The target is a large polyvalent protein-associated domain-containing protein from Roseburia, possibly just one domain of it. The site lies mostly on strands, bordered by helices and loops, and mixes hydrophobic and charged side chains.

Target sequence: MDKLDIVTDESGNKVVLLPEIIFSNKQNINWDDVEDYLGKYVGELIEIAETRDIIYIGNKFPDEYGGSSYTRKTKGARAKAKANAAQGIREMVEIATDKVYRENHKEKHSEDAHNGWFYYVTRFAIPLYDNEKKTGEYNVYSACLVVNHAANGKMYLYDVVDIKKEASNPLKTIK

The starting design is a helical minibinder of 67 residues: MSREEREKARIMRQKAERLREILADDSLTSEQARKKMQDIFLDLENKGVDLSDEGLELFRQLLRKYR

Predicted structure:
């Protein structure tokens, strides 16, 4: 609801700080609940600050986020990270960088990605807890935003994939 | 211009005017403005109507006002 905090790490990369863990069962993430949560974003447009690209969140996004082949293969800590990243979609899109273009080669995506695919790097951080209290430290993840460039000319957020825990020490913020 | 194209143009103008009204309304919270913008974009999507260039610029101004 309110804008999440965005911080800058030691390398100059922006990172979205997630406010809490709302999907805690990493052994069995309820992706239907994640999809329901994502429903609040459908119909929103978000500007990527670096490129000024306007990214539309369409009605397919929650289902792709929760049910894509990437998501079905993702387990444990990364599945929990992806589930909780649902809280930061707006900010993760806003801070996206490293735009890369790929041509669409799949016939089944002829309408969705007629004009190809764009990929961006983004980052989010999950708060650490000790005895149910935030420690003030965060585990930082990088991820890839998948954006389709549809035949109608709009750029739609399709999925968030390639979620990797960054190897550095936990991020500690004074903000 | 066909009847369908005239109807879409009318809708585009109506939505741009609605966005101008939202931008001018200093009483809105960020959440209220976001919801109103979201309702506009969902209606456009359901009708197969795109934002005009003016509508897109108004949207960018709204993002700046409420970010």
């Amino acid at each position: 609801m309110d804008k999440l905090d965005i911080v800058t790490d030691e390398s100059g990369n922006k990172v979205v700080l997630l406010p809490e863990i709302i999907f805690s069962n990493k052994q069995n993430i309820n992706w239907d609940d994640v999809e329901d949560y994502l429903g609040k974003y459908v119909g929103e447009l978000i500007e990527i600050a670096e490129t000024r690209d306007i990214i539309y969140i369409g009605n397919k996004f929650p289902d792709e986020y929760g049910g894509s082949s990437y998501t079905r293969k993702t387990k444990g800590a990364r599945a929990k990270a992806k589930a909780n990243a649902a809280q930061g979609i707006r900010e993760m899109v806003e801070i996206a960088t490293d735009k890369v273009y790929r041509e669409n080669h799949k016939e089944k995506h002829s309408e969705d990605a007629h004009n190809g695919w764009f990929y961006y790097v983004t980052r989010f951080a999950i708060p650490l807890y000790d005895n149910e209290k935030k420690t003030g430290e965060y585990n930082v993840y990088s991820a890839c935003l998948v954006v389709n460039h549809a035949a109608n000319g709009k750029m739609y957020l399709y999925d968030v994939v390639d979620i990797k825990k960054e190897a550095s020490n936990p991020l500690k913020t004074i903000k | 211009m066909s009847r369908e194209e005239r109807e879409k143009a009318r809708i585009m103008r109506q939505k741009a005017e609605r966005l101008r009204e939202i931008l001018a309304d200093d009483s809105l919270t960020s959440e209220q403005a976001r919801k109103k913008m979201q309702d506009i974009f969902l209606d456009l999507e359901n009708k197969g109507v795109d934002l005009s260039d003016e509508g897109l610029e108004l949207f960018r101004q709204l993002l700046r006002k409420y970010r």

Structures and outcomes alike are computed rather than measured, with each effect judged by comparing predicted interfaces. All substitutions are in the binder, and each variant is made from and compared with the incumbent, the best design so far.

What does Glu31→Pro/Glu45→Asp do? Both sit in helix 2, where Glu31 grazes target Met1 and Glu45 touches target Tyr56, salt-bridges Lys154 and hydrogen-bonds Tyr156.

Prediction: Affinity is about unchanged, and the starting design stays. The pose shifts, with Pro31 making no steady contact. Asp45 loses the salt bridge but still reaches target Lys154 and Tyr156, and contacts gained elsewhere may offset those lost.

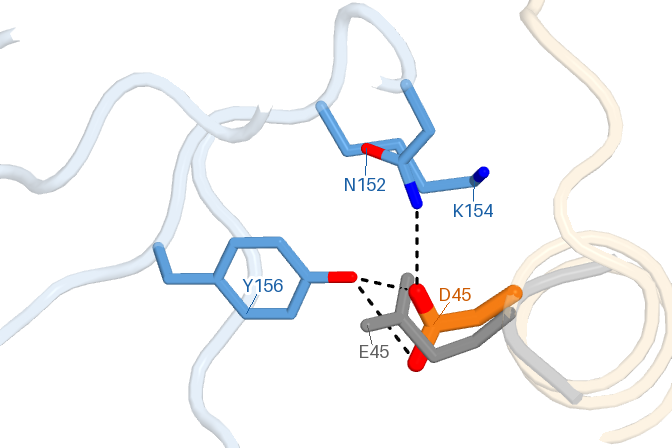
Glu45→Asp near target Asn152, Lys154 and Tyr156, with the old binder laid onto the new pose (old side chain gray, new orange, target blue). Here and below, any dashes link polar atoms that lie close in one sampled model; some don't hold up in repeat predictions, and the text doesn't count them.

How does Leu42→Arg/Val49→Ile fare? Leu42, in helix 2, rests against target Val42 and Gly43, while loop residue Val49 brushes target Lys154.

Prediction: Affinity decreases, and the binder cannot be placed reliably. A long, charged arginine may suit leucine's nonpolar contact poorly, though the two substitutions are not separated.

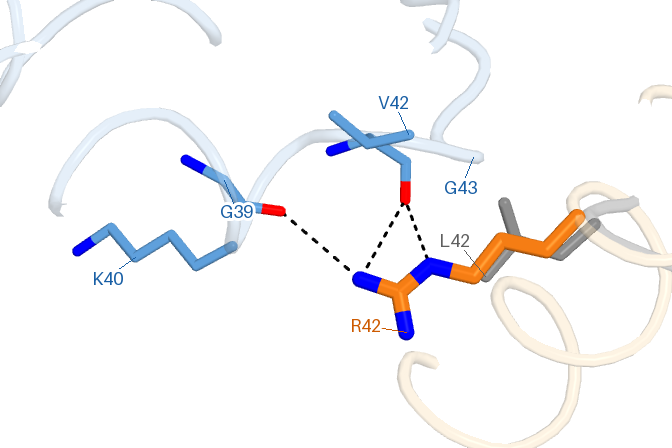
Leu42→Arg with target Gly39, Lys40, Val42 and Gly43.

What follows from Gln38→Asn/Leu42→Gln? Gln38, in helix 2, hydrogen-bonds the target backbone at Lys40 and Val42 and lies against Gly43 and Glu44. Binder Leu42 touches the same stretch.

Prediction: Binding is far weaker, with no dependable pose. Asparagine may be too short to reach that backbone, and glutamine makes position 42 polar; either could contribute.

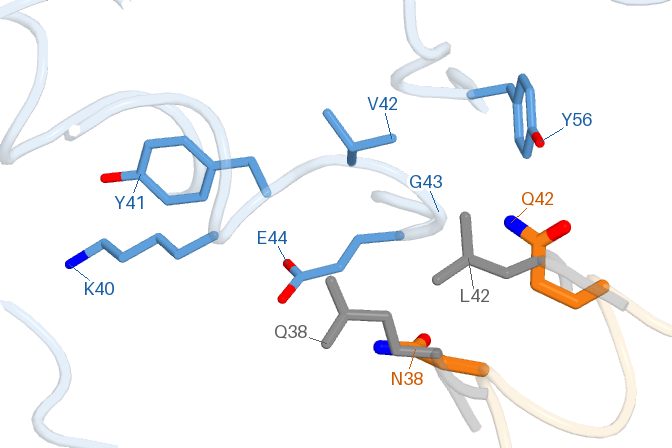
Gln38→Asn/Leu42→Gln with target Lys40 through Glu44 and Tyr56.

What is the effect of Ala16→Leu/Ser30→Leu? Neither Ala16, in helix 1, nor Ser30, in helix 2, steadily touches the target.

Prediction: Affinity increases, and this variant becomes the incumbent. Leu16 has no steady contact and Leu30 only grazes target Lys3. Like-charge approaches of binder Arg64 to target Arg52 and binder Arg67 to target Lys3 disappear, as does binder Arg34's contact with target Glu44. Less repulsion or a steadier fold might explain the gain.

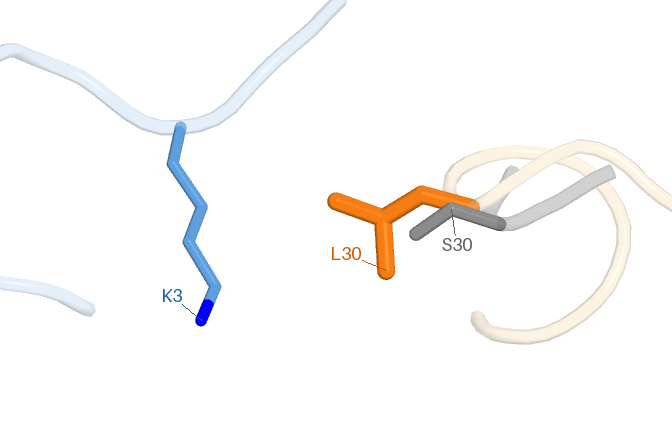
Ser30→Leu with target Lys3.

How does Arg34→Ala/Phe41→Tyr compare? In helix 2, Arg34 hydrogen-bonds the backbone of target Met1 and leans on the like-charged target Arg90, while Phe41 meets target Leu45.

Prediction: The pair brings a large loss of affinity and leaves the pose uncertain. Alanine gives up arginine's reach, and tyrosine adds a hydroxyl to a hydrophobic contact, so either may be responsible.

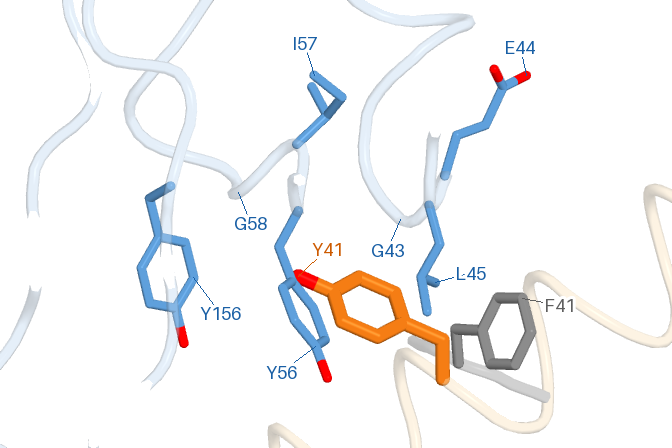
Phe41→Tyr with target residues including Gly43, Leu45 and Tyr56.

What does Gln38→Pro do? Gln38 bonds to the backbone of target Lys40 and Val42 and lies along Val42 through Glu44.

Prediction: Binding is severely impaired, and no reliable pose emerges. Proline lacks glutamine's hydrogen-bonding side chain and probably distorts helix 2 as well.

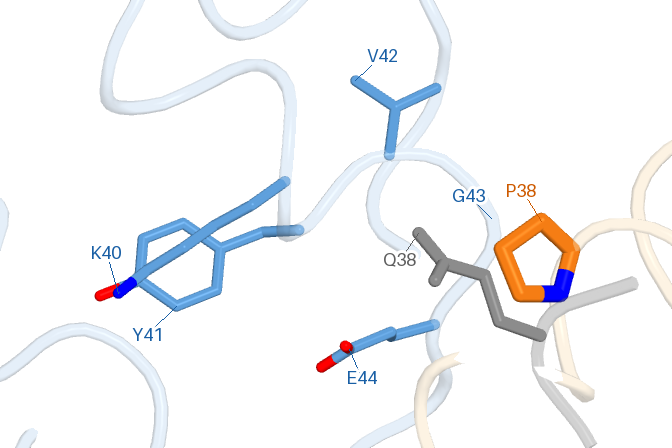
Gln38→Pro with target Lys40 through Glu44.

What comes of Asp39→Val? Asp39 sits in helix 2 without a steady target contact.

Prediction: Affinity increases greatly, and the substitution is carried forward. Val39 has no steady contact either. Elsewhere, binder Glu31 gains a salt bridge to target Arg90, binder Arg34 bonds to the backbone of target Leu45, and binder Leu63 meets target Glu47. The effect seems indirect, perhaps because removing a charge changes how the helices settle.

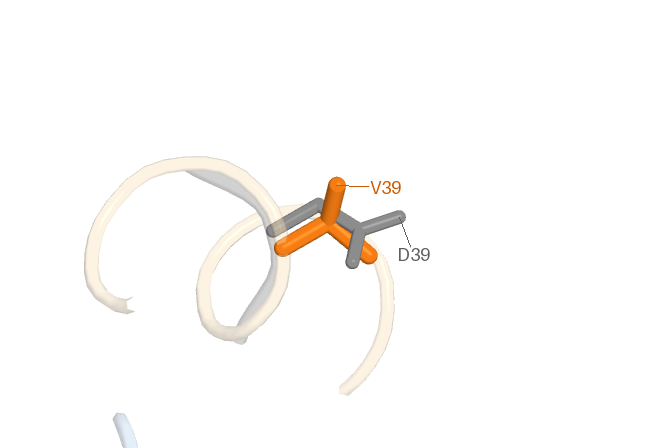
Asp39→Val, with no target residue close enough to draw.

How does Gln38→Trp/Leu51→Phe fare? Gln38 still bonds to the backbone of target Lys40 and Val42, and loop residue Leu51 lightly touches target Leu45 and Lys154.

Prediction: Binding is much weaker, and the binder's placement is unresolved. Tryptophan may be too bulky so near the target backbone, although Phe51 could also contribute.

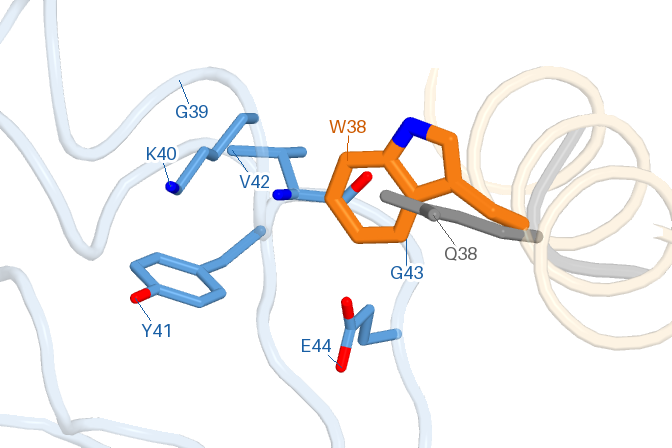
Gln38→Trp laid onto the earlier design's pose, with target Gly39 through Glu44.

What happens with Leu42→Val/Phe59→Tyr? Leu42 contacts target Val42, and Phe59, in helix 3, covers target Leu45 and Ile54.

Prediction: Affinity decreases sharply. Binder Val42 only skims target Val42 and Gly43, while Tyr59 keeps the ring's contacts and adds a hydrogen bond to the backbone of target Leu45. The bonds recently gained by binder Glu31 and Arg34 vanish. Shortening residue 42 may loosen the fit, or the new bond may not repay the cost of burying a hydroxyl.

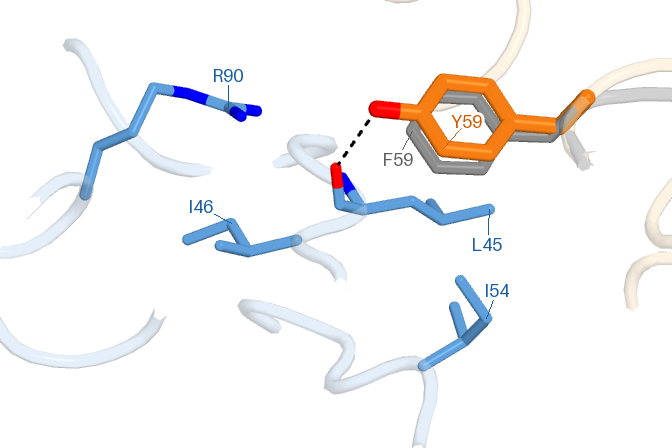
Phe59→Tyr with target Leu45, Ile46, Ile54 and Arg90.

What about Phe59→Leu/Arg60→Lys? Phe59 lies over target Leu45 and Ile54. Its neighbour Arg60 salt-bridges target Glu47, bonds to the backbone of Arg52 and touches Ile54.

Prediction: A large loss of affinity follows. Leu59 retains only target Leu45, and Lys60 only target Ile54. Binder Glu31, Arg34 and Leu63 lose contacts, though Gln38 and Glu45 gain some. Leucine probably covers less surface than the ring, and lysine keeps the charge without arginine's hydrogen-bonding geometry; their shares of the loss are unknown.

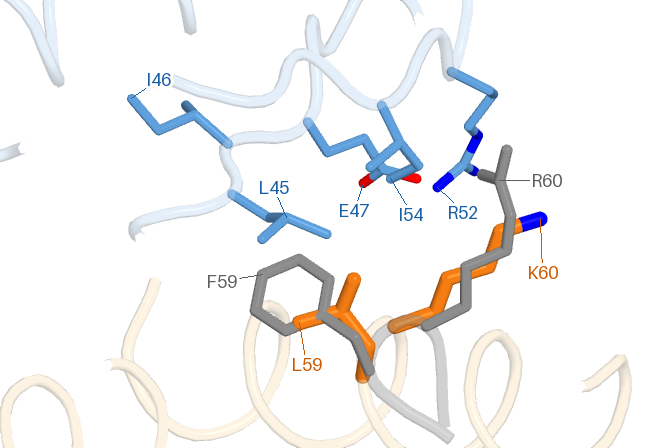
Phe59→Leu/Arg60→Lys with target Leu45, Glu47, Arg52 and Ile54.

How does Gln38→Ile/Phe59→Asp compare? Gln38 bonds to the target backbone at Lys40 and Val42, and Phe59 contacts target Leu45 and Ile54.

Prediction: The pair strongly impairs binding, leaving no trustworthy pose. Isoleucine's side chain cannot hydrogen-bond, and aspartate would bring charge to a hydrophobic patch, so both are plausible causes.

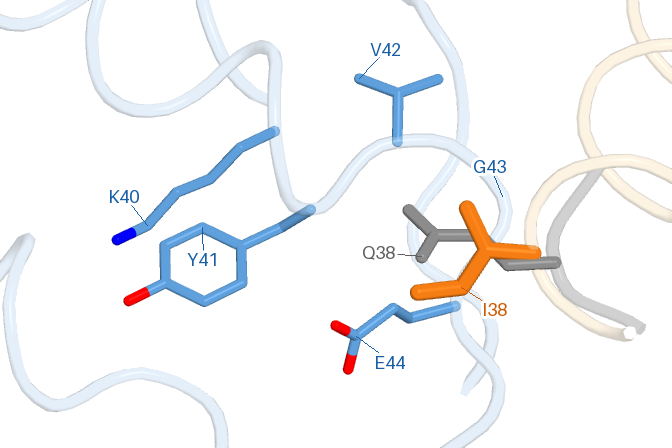
Gln38→Ile laid onto the earlier design's pose, with target Lys40 through Glu44.

What does Glu31→Met do? In the incumbent, Glu31 forms a salt bridge with target Arg90.

Prediction: Affinity holds roughly level, and the incumbent stays. Met31 rests against target Arg90, suggesting that the salt bridge adds little or that packing can replace it.

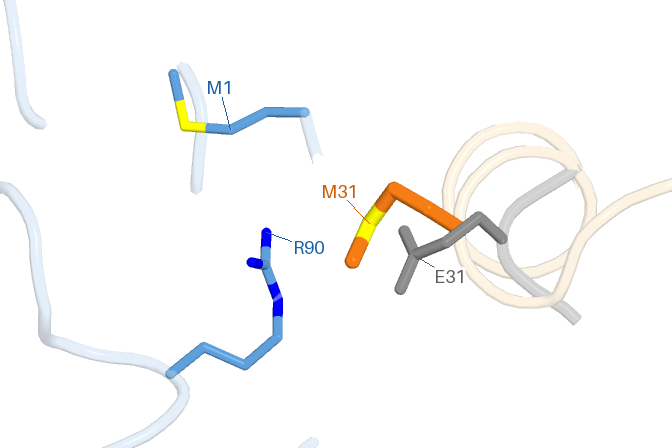
Glu31→Met with target Met1 and Arg90.

What results from Leu42→Gln/Glu45→Arg? Leu42 touches target Val42, while Glu45 now lies against target Gly58 and bonds to the backbone of Asn59.

Prediction: Binding is far weaker, with no clear arrangement of the complex. Glutamine may spoil a nonpolar contact, and arginine may be repelled by nearby target Lys154.

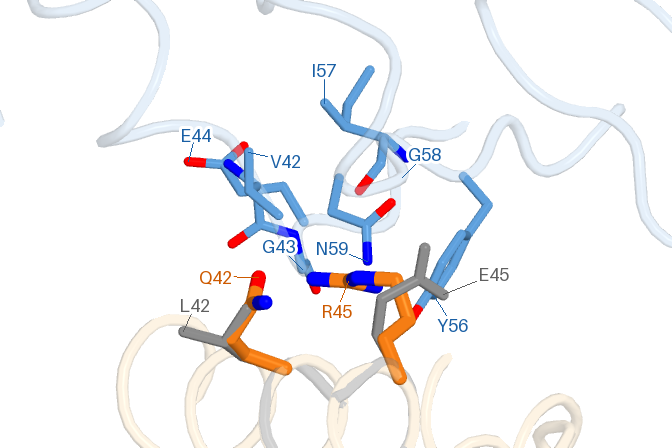
Leu42→Gln/Glu45→Arg laid onto the earlier design's pose, with target Val42, Tyr56, Gly58 and Asn59.

How does Leu51→Ile/Leu56→Ile fare? Leu51 grazes target Leu45 and Lys154 from the loop, and Leu56, in helix 3, touches target Ile54.

Prediction: There is a gain in affinity, and this variant becomes the incumbent. Both isoleucines settle against target Lys154, and Ile56 keeps the contact with target Ile54. Branching nearer the backbone may fit the lysine's hydrocarbon stem better, though neither substitution is tested alone.

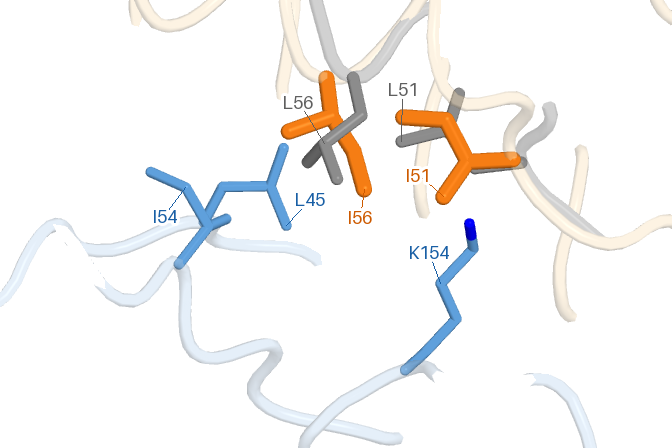
Leu51→Ile/Leu56→Ile with target Leu45, Ile54 and Lys154.

What is the effect of Gln38→Asp/Arg60→Ile? Gln38 bonds to the backbone of target Lys40 and Val42, while Arg60 engages target Glu47, Arg52 and Ile54.

Prediction: Affinity decreases steeply, and the pose becomes unreliable. Aspartate cannot donate hydrogen bonds as glutamine does, and isoleucine cannot form a salt bridge; either deficit could matter.

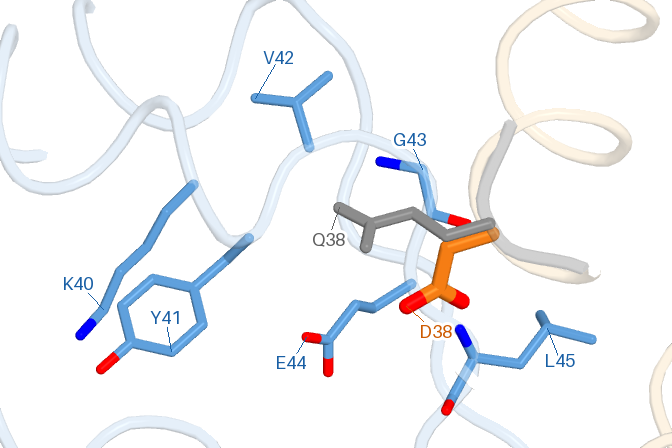
Gln38→Asp laid onto the earlier design's pose, with target Lys40 through Leu45.

The best design overall carries Ala16→Leu/Ser30→Leu/Asp39→Val/Leu51→Ile/Leu56→Ile. Its interface is modelled with confidence, and its predicted binding is far stronger than that of the starting design.

Final sequence: MSREEREKARIMRQKLERLREILADDSLTLEQARKKMQVIFLDLENKGVDISDEGIELFRQLLRKYR

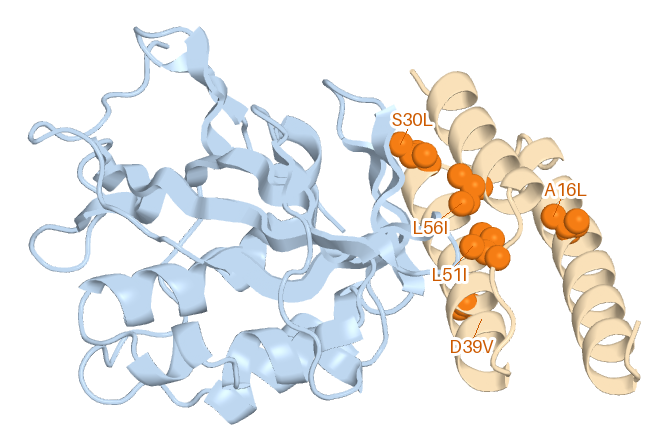
The whole final complex, with the target pale blue, the binder pale orange and side chains that differ from the start as orange spheres.

Against this target, the predictions favor a binder that combines hydrogen bonds to exposed backbone with hydrophobic cover. On helix 2, that means Gln38 for the backbone of target Lys40 and Val42, nonpolar Phe41 and Leu42 beside it, and long, polar Arg34 and Glu45 on the flanks. On helix 3, it means Phe59 over target Leu45 and Ile54, and Arg60 paired with target Glu47. Most of these preferences come from paired substitutions, so individual contributions remain uncertain.

The predictions also favor isoleucines at binder positions 51 and 56, against target Lys154. Away from the main contacts they favor Val39 and the Leu16/Leu30 pair, while position 31 accepts glutamate or methionine. They argue against replacing Gln38, adding polarity or charge to the hydrophobic contacts, and assuming that similar side chains are interchangeable at binder positions 42, 59 and 60.